# Binding a pyridoxamine 5'-phosphate oxidase N-terminal domain protein

The surface covered by this binder combines a helical stretch, rich in aromatic, aliphatic and basic side chains, with neighbouring strands and loops. It belongs to a pyridoxamine 5'-phosphate oxidase N-terminal domain-containing protein from Paraoerskovia marina, and the binder was a three-helix miniprotein of 74 residues. All structures and outcomes described here were computed from models of the interface, not measured.

Target sequence: MTSQNTDLRDESFLALTTFRRSGEGVATPVWAARDPQVDGALVVVTDLHSGKVKRLRNNPTITLQPCDARGNVRGETVTGTAVVLDGTTPADEATRKAAHAALRKKYGWQARALDLASKFRRKQERTYLRLTLDDGQDATA

Starting binder sequence: DFSEEEKERYQRLMMEILDDAEEEMKKTSDKSIEAFIEIFLRVLRRKVGPGNQRDYRVLRSKFLTFMDWVLHNL

The two are predicted to dock like this:
């Protein structure tokens, strides 16, 4: 009972599980920040060409658990869905810019270092995910 | 545990070092992530230097730990 008020949305790392067509889950540690545009949602930065993006295009179902930086999970699993924010309109670009800003605010110098590391790795294409959780905090009313 | 003032100071130092490292990368032909790490560590040594070995060790550890995570997970 001592961890009862821990909010998943305040965790530094979350294990994001996406699912293969077979139903097999693949868990990866991710950064997540509160979505500035959708109350209760999270935004996650990822590689546009990653396996998790491919899996999410087929099956948007996810689970999340708190974890450490290495992906060692703790706590209870929360289910939800994820949308890949890869649209091409100016509004879609503004959405990604807002997600980037939210992650920069939460992760500070680490987000800056990641920006630079990505620039020097070349050929990475970023995108963002919007995660909607099945814990009743979604503000879609 | 670091005070909120210390956390803010370390945040500012890291941002300054990263900005300086980016500028130095513009001056080199080697644009690899390994070159970026080496340049960061050189700027950190110069900016924090022998005058503050505690800050140097803390910031070096934080940076290298994070870059190891980046290389393993991204």
């Amino acid at each position: 009972m001592t961890s009862q008020n821990t909010d998943l949305r305040d965790e530094s790392f979350l294990a994001l599980t996406t699912f293969r067509r077979s139903g097999e889950g693949v868990a990866t540690p991710v950064w997540a920040a509160r979505d500035p545009q959708v109350d209760g949602a999270l935004v996650v930065v990822t590689d546009l060409h990653s396996g998790k993006v491919k899996r999410l295009r087929n099956n948007p179902t996810i689970t999340l658990q708190p974890c450490d930086a290495r992906g060692n999970v703790r706590g209870e699993t929360v289910t939800g869905t994820a949308v890949v924010l890869d649209g091409t309109t100016p509004a879609d670009e503004a959405t990604r810019k807002a997600a980037h800003a939210a992650l920069r605010k939460k992760y500070g110098w680490q987000a800056r270092a990641l920006d630079l590391a990505s620039k020097f790795r070349r050929k990475q294409e970023r995108t963002y995910l919007r995660l909607t959780l099945d814990d009743g905090q979604d503000a879609t009313a | 545990d670091f005070s909120e003032e210390e956390k803010e100071r370390y945040q500012r130092l890291m941002m300054e070092i990263l900005d300086d490292a980016e500028e130095e990368m513009k001056k080199t032909s080697d644009k690899s992530i390994e070159a970026f790490i080496e340049i960061f560590l050189r700027v950190l040594r110069r900016k924090v230097g022998p005058g503050n070995q505690r800050d140097y060790r803390v910031l070096r550890s934080k940076f290298l730990t994070f870059m190891d995570w980046v290389l393993h997970n991204l």

At the outset, the binder's first helix lay along target Trp109, Arg112 and Leu116, its second met the region around target Phe120, and its third reached target Phe13 and Trp31. Every edit below was made in the binder, and each variant was built on the best design so far and compared with it.

## Gln11Trp + Met25Phe + Phe63Tyr

In the first helix, Gln11 lay against target Gly108 and Trp109 and hydrogen-bonded to the Trp109 backbone, while Met25 touched target Phe120. Phe63, in the third helix, only grazed target Trp109.

Together the edits were predicted to be very harmful. No reliable binding arrangement emerged, so the new contacts could not be read. Tryptophan may have been too bulky for a close approach to the target backbone, but any of the edits could have been responsible.

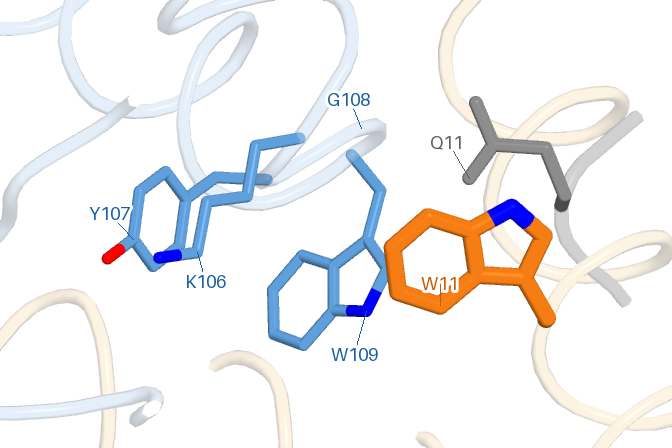
Gln11Trp beside target Gly108 and Trp109, with the old side chain in gray, the new one in orange and target residues in blue. In every panel, a dashed line is a polar contact in that particular model; the text counts only contacts that most of the models share.

## Phe36Trp + Lys62Tyr + Trp69Val

Phe36, in the second helix, rested on target Leu116 and Phe120. In the third helix, Lys62 touched target Trp109, and Trp69 met target Phe13, Trp31 and Ala69, hydrogen-bonding to the Ala69 backbone.

This combination was predicted to be harmful. Trp36 exchanged target Phe120 for Ala117, and Tyr62 stayed on target Trp109. Val69 lost both target Trp31 and the hydrogen bond, which its side chain cannot form, and binder Gln11 lost its hydrogen bond too. Shrinking Trp69 was a plausible, though untested, part of the cost.

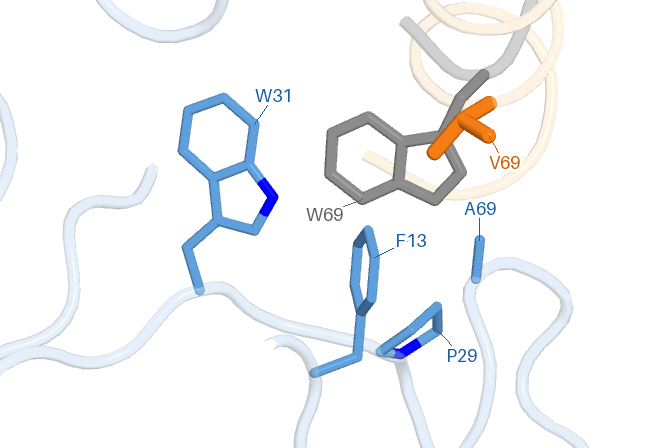
Trp69Val with target Phe13, Pro29, Trp31 and Ala69.

## Leu18Gly + Phe36Leu + Phe66Trp

Leu18, in the first helix, sat among target Trp109, Arg112, Ala113 and Leu116, and Phe36 covered target Leu116 and Phe120. Phe66, in the third helix, touched target Trp31, Trp109, Gln110, Ala113 and Leu114.

The variant was predicted to be very harmful, and the binder had no trustworthy placement on the target. Glycine removed a central hydrophobic side chain while tryptophan enlarged an already well-surrounded one, so either a cavity or crowding could have been the cause.

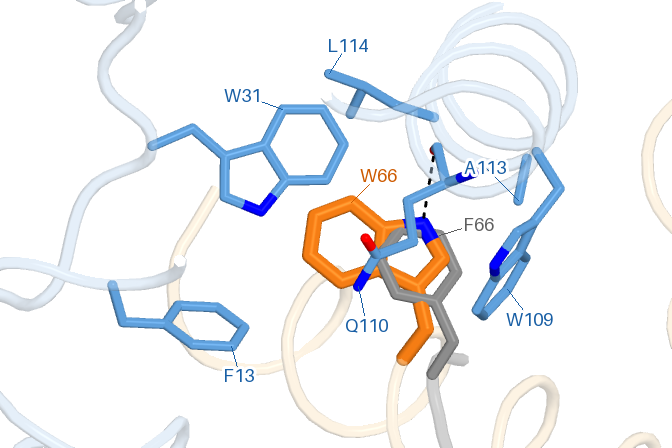
Phe66Trp with target Phe13, Trp31, Trp109, Gln110, Ala113 and Leu114.

## Lys62Gln

Lys62 leaned on target Trp109 from the third helix. Replacing it with glutamine was predicted to be harmless, with no real gain, and the edit was not kept. Gln62 made the same contact, suggesting that the positive charge mattered little here.

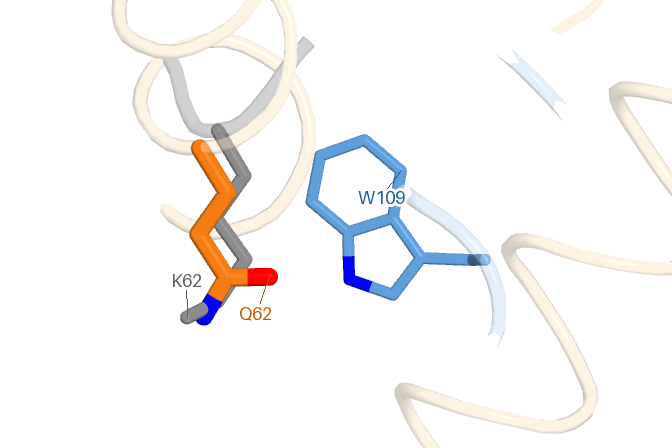
Lys62Gln next to target Trp109.

## Phe66Tyr

This edit added a hydroxyl to the ring lying among target Trp31, Trp109, Gln110, Ala113 and Leu114.

Small as it was, the change was predicted to be very harmful. The binder adopted a different pose, in which Tyr66 had no consistent contact with the target. The original site probably lacked room for a longer ring, or a partner for a buried polar group.

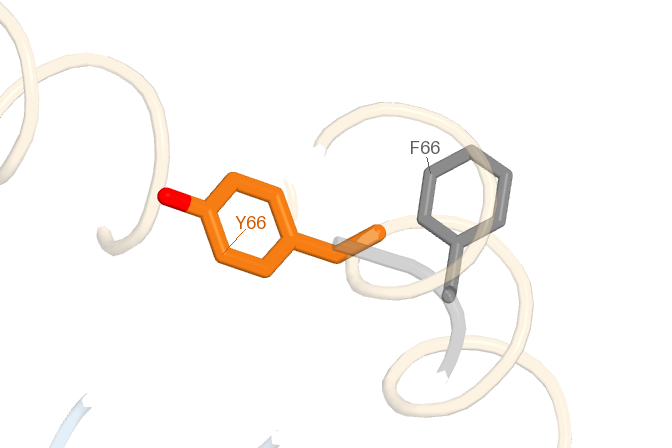
Phe66Tyr with the old binder laid onto the new pose, where no target residue is close enough to be drawn.

## Gln11Glu + Met14Gly

Both positions faced target Trp109 from the first helix. Gln11 hydrogen-bonded to its backbone and also touched target Gly108, while Met14 lay against the tryptophan.

The pair was predicted to be very helpful and became the best design so far. Glu11 preserved the glutamine's contacts, whereas Gly14 hardly reached the target. Binder Phe40 now met target Trp109, Phe36 added target Ala117, and the Met15 backbone bonded to target Arg112. Binder Phe66 lost target Trp109, and Leu74 lost its bond to target Arg121.

Removing the methionine may have let the tryptophan settle between the binder's helices, and glutamate may have suited the basic surroundings. Neither edit was tested alone.

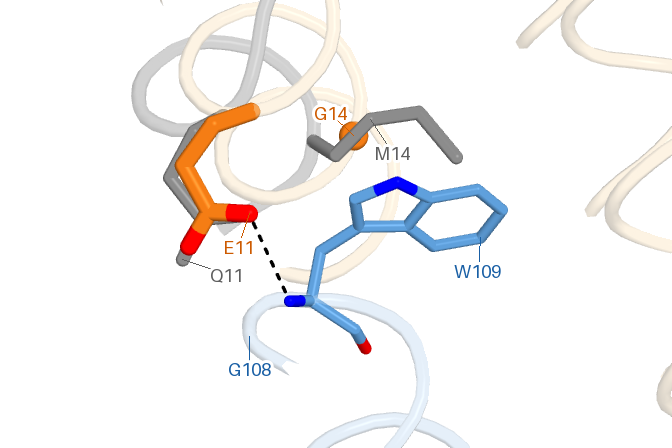
Gln11Glu and Met14Gly with target Gly108 and Trp109.

## Tyr10Leu

Tyr10, in the first helix, only brushed target Trp109. The change to leucine was predicted to be harmful. Leu10 made no lasting contact, but so marginal a loss did not clearly explain the result.

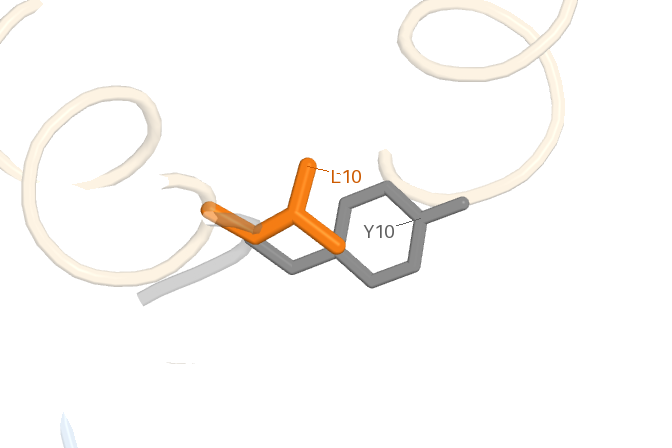
Tyr10Leu, with no target residue close enough to be drawn.

## Glu22Arg + Phe36Tyr

Glu22, in the first helix, formed salt bridges with target Arg112 and Lys119 and touched target Leu116. Phe36 lay over target Leu116, Ala117 and Phe120.

These edits were predicted to be very harmful. Arg22 kept only the Leu116 contact, and Tyr36 gained a hydrogen bond to the target Ala113 backbone but left Phe120. Binder Lys31 picked up target Phe120, while Leu18 lost target Leu116 and Met15 lost its backbone bond. Placing a positive charge between basic residues was a likely cost, although the tyrosine may have contributed.

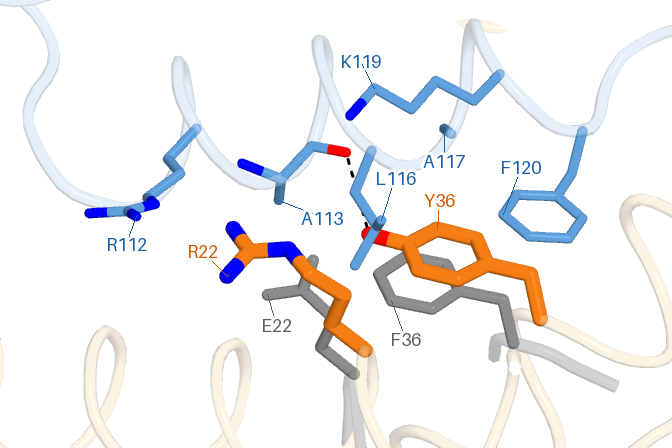
Glu22Arg and Phe36Tyr with target Arg112, Ala113, Leu116, Ala117, Lys119 and Phe120.

## Met15Asn

Met15, in the first helix, touched target Trp109 and Arg112, and its backbone hydrogen-bonded to the arginine.

Asparagine was predicted to be harmless, though no improvement, so methionine stayed. Asn15 retained the backbone bond and traded the packing for a side-chain hydrogen bond to target Arg112. The gain and loss apparently balanced.

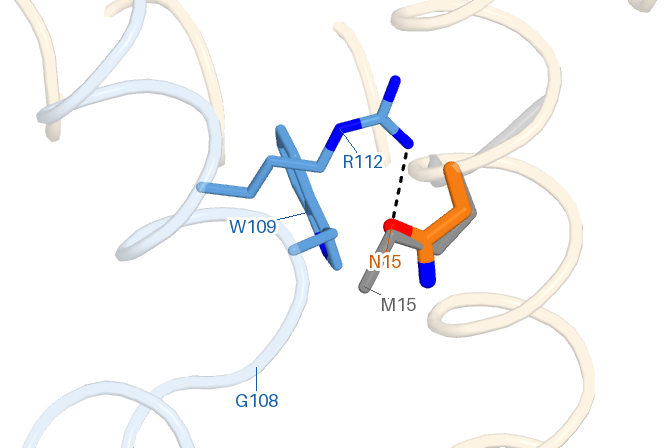
Met15Asn with target Gly108, Trp109 and Arg112.

## Glu22Ile + Leu59Ile + Val70Ile

Glu22 paired with target Arg112 and Lys119 beside Leu116. In the third helix, Leu59 touched target Trp109, and Val70 touched target Leu114 while its backbone bonded to target Arg121.

Introducing these isoleucines was predicted to be very harmful. Each kept its hydrophobic partner, but the salt bridges and the bond to target Arg121 disappeared. Binder Glu11 and Met15 also lost contacts. As with arginine at position 22, the loss of charge pairing was a reasonable suspect, though again it was not isolated.

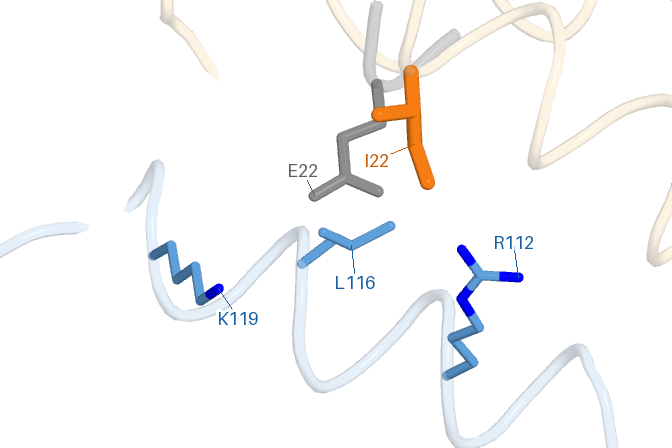
Glu22Ile with target Arg112, Leu116 and Lys119.

## Glu11Ser + Ser32Met

Glu11 lay on target Gly108 and Trp109 and hydrogen-bonded to the Trp109 backbone. Ser32, in the loop before the second helix, skimmed target Phe120.

The result was predicted to be harmful. Ser11 scarcely reached target Trp109, and Met32 remained peripheral. Serine was probably too short to make the bond that both glutamine and glutamate had made.

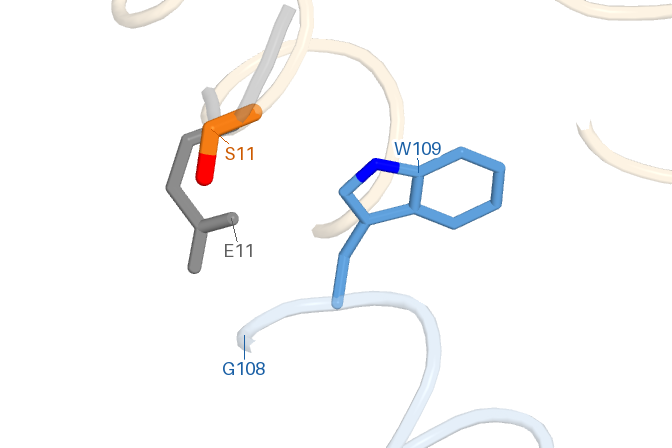
Glu11Ser with target Gly108 and Trp109.

## Lys62Gln + Val70Ala + Asn73Phe

These positions ran along the third helix. Lys62 touched target Trp109, Val70 touched target Leu114, and Asn73 touched target Pro29. Their backbones bonded to target Gln110, Arg121 and Lys52, respectively.

This set was predicted to be helpful, and all three edits were carried forward. Phe73 spread over target Thr28 and Pro29, and Ala70 gave up target Leu114, with both keeping their backbone bonds. Gln62 stayed on target Trp109 but lost the Gln110 bond. Binder Phe66 regained target Trp109, and Leu71 reached target Arg121.

A flat ring against the target's strand offered a plausible explanation. Lys62Gln had been neutral in the starting design, which pointed toward the other two edits without separating them.

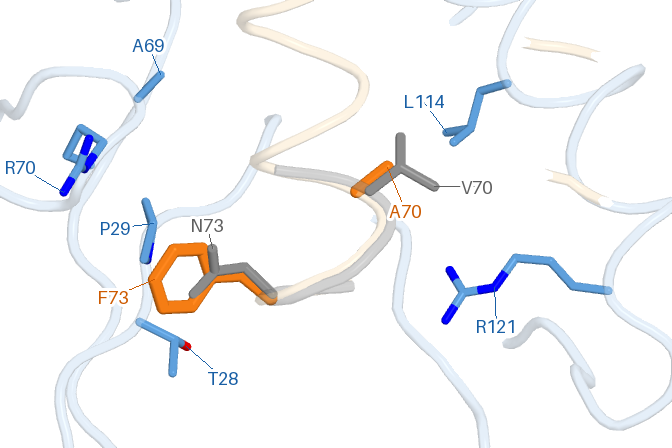
Val70Ala and Asn73Phe with target Thr28, Pro29, Ala69, Arg70, Leu114 and Arg121.

## Phe73Tyr

Phe73 covered target Thr28 and Pro29, with its backbone bonded to target Lys52. Adding a hydroxyl was predicted to be harmless but brought no advantage, and phenylalanine was retained. Tyr73 made the same contacts. Unlike position 66, this site presumably left the ring's tip some free space.

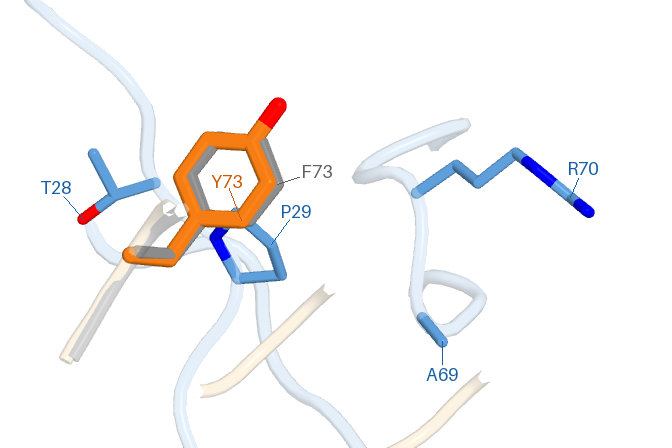
Phe73Tyr with target Thr28, Pro29, Ala69 and Arg70.

## Gln62Tyr + Ala70Tyr

Gln62 touched target Trp109, while Ala70 contributed only its backbone bond to target Arg121.

The tyrosines were predicted to be harmless, leaving the best design so far unchanged. Tyr62 stayed on target Trp109. Tyr70 kept the backbone bond, reached target Leu114, Ala117, Arg121 and Gln124, and hydrogen-bonded to Gln124. Why these added contacts brought no benefit was unclear.

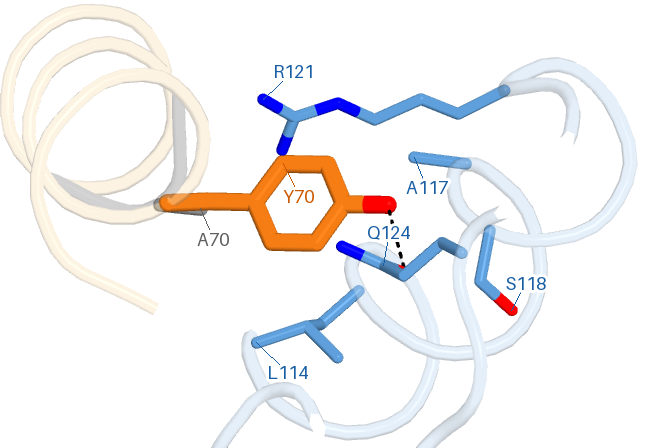
Ala70Tyr with target Leu114, Ala117, Ser118, Arg121 and Gln124.

## Lys31Met + Phe40Ala + Phe73Leu

The binder's loop residue Lys31 lightly touched target Phe120. Phe40 met target Trp109 from the second helix, and Phe73 covered target Thr28 and Pro29.

This variant was predicted to be harmful. Met31 settled on target Phe120, but Ala40 fell out of contact, Leu73 lost target Thr28, and binder Phe66 lost target Trp109. Removing the aromatic rings probably cost more than the methionine supplied.

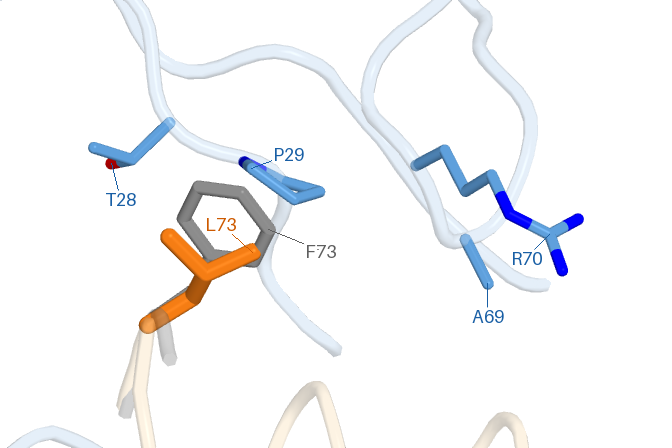
Phe73Leu with target Thr28, Pro29, Ala69 and Arg70.

## Phe66Val

Phe66 was in contact with target Trp31, Trp109, Gln110, Ala113 and Leu114.

Valine was predicted to be helpful, and this became the best design so far. Val66 touched only target Trp31 and Gln110, but binder Phe63 and Met67 now reached target Ala113, and the Gln62 backbone bonded to target Gln110. The smaller side chain probably let the third helix sit closer. A cramped site would also fit the poor results with tyrosine and, less directly, tryptophan.

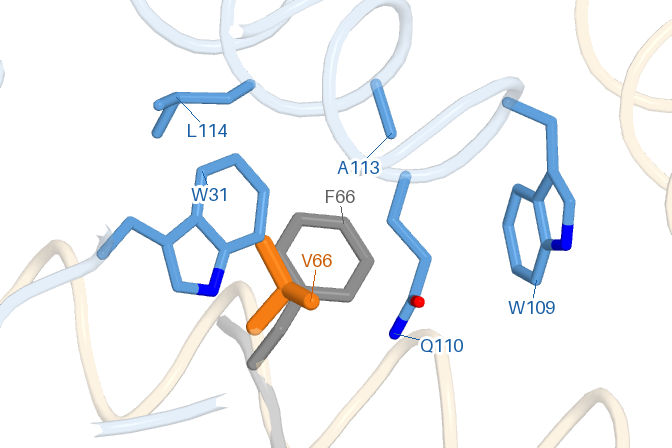
Phe66Val with target Trp31, Trp109, Gln110, Ala113 and Leu114.

## Gly14Leu + Leu18Phe + Ile33Trp

Gly14 barely met target Trp109, and Leu18 lay among target Trp109, Arg112, Ala113 and Leu116. Ile33, in the second helix, touched target Ala117 and Arg121 and shared a backbone hydrogen bond with target Phe120.

Enlarging all three was predicted to be very harmful. Leu14 reached target Trp109, but Phe18 lost target Leu116, and Trp33 shifted onto target Leu116 and Phe120, losing Arg121 and the backbone bond. Although the third helix gained contacts, binder Glu22 lost target Leu116 and Lys119, and Met25 lost target Phe120. The added bulk may have levered the first helix away.

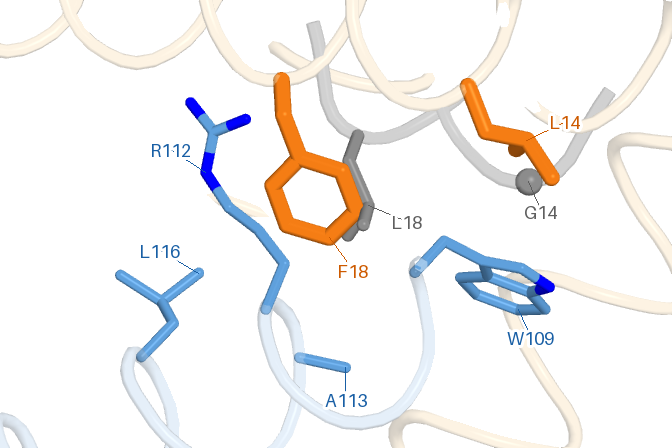
Gly14Leu and Leu18Phe with target Trp109, Arg112, Ala113 and Leu116.

## The resulting design

The best design overall carried Gln11Glu + Met14Gly + Lys62Gln + Phe66Val + Val70Ala + Asn73Phe. It was predicted to be far better than the starting binder, with a confidently modelled interface.

Final binder sequence: DFSEEEKERYERLGMEILDDAEEEMKKTSDKSIEAFIEIFLRVLRRKVGPGNQRDYRVLRSQFLTVMDWALHFL

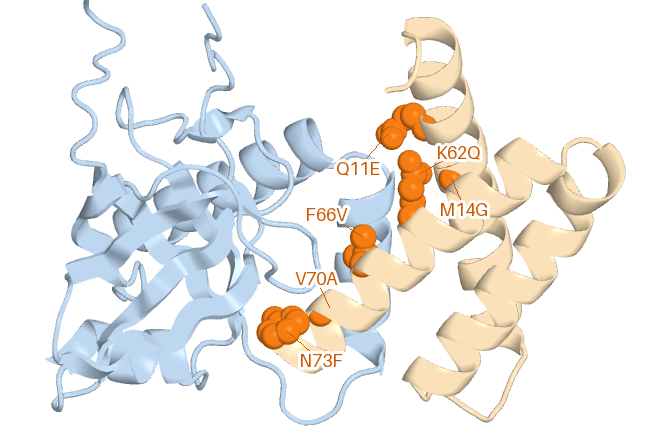
The whole final complex, with the target in pale blue, the binder in pale orange and side chains that differ from the start as orange spheres.

## What this target wants from a binder

The predictions favored enclosing target Trp109 with hydrophobic side chains, including binder Leu18, Phe40, Leu59 and Phe63. Beside it, they favored a residue at binder position 11 long enough to hydrogen-bond to the target backbone, with glutamate there and glycine at 14 the best pairing tried.

Along the target helix, the preferred designs kept binder Asp19 and Glu22 opposite the basic patch of target Arg112 and Lys119. Binder Leu18, Met25, Ile33 and Phe36 covered the hydrophobic stretch from target Ala113 to Phe120, although edits at these positions were only tested in combination.

On the binder's third helix, the predictions favored a small hydrophobic residue at 66, tryptophan at 69 near target Phe13 and Trp31, and an aromatic ring at 73 over target Thr28 and Pro29. Binder positions 15, 62 and 70 appeared more tolerant.

The predictions argued against tyrosine at 66, losing the acid at 22, shortening position 11, replacing Tyr10 with leucine, and enlarging positions 14, 18 and 33 together. Overall, they favored side chains that let the helices fit closely, even when those side chains touched less of the target themselves.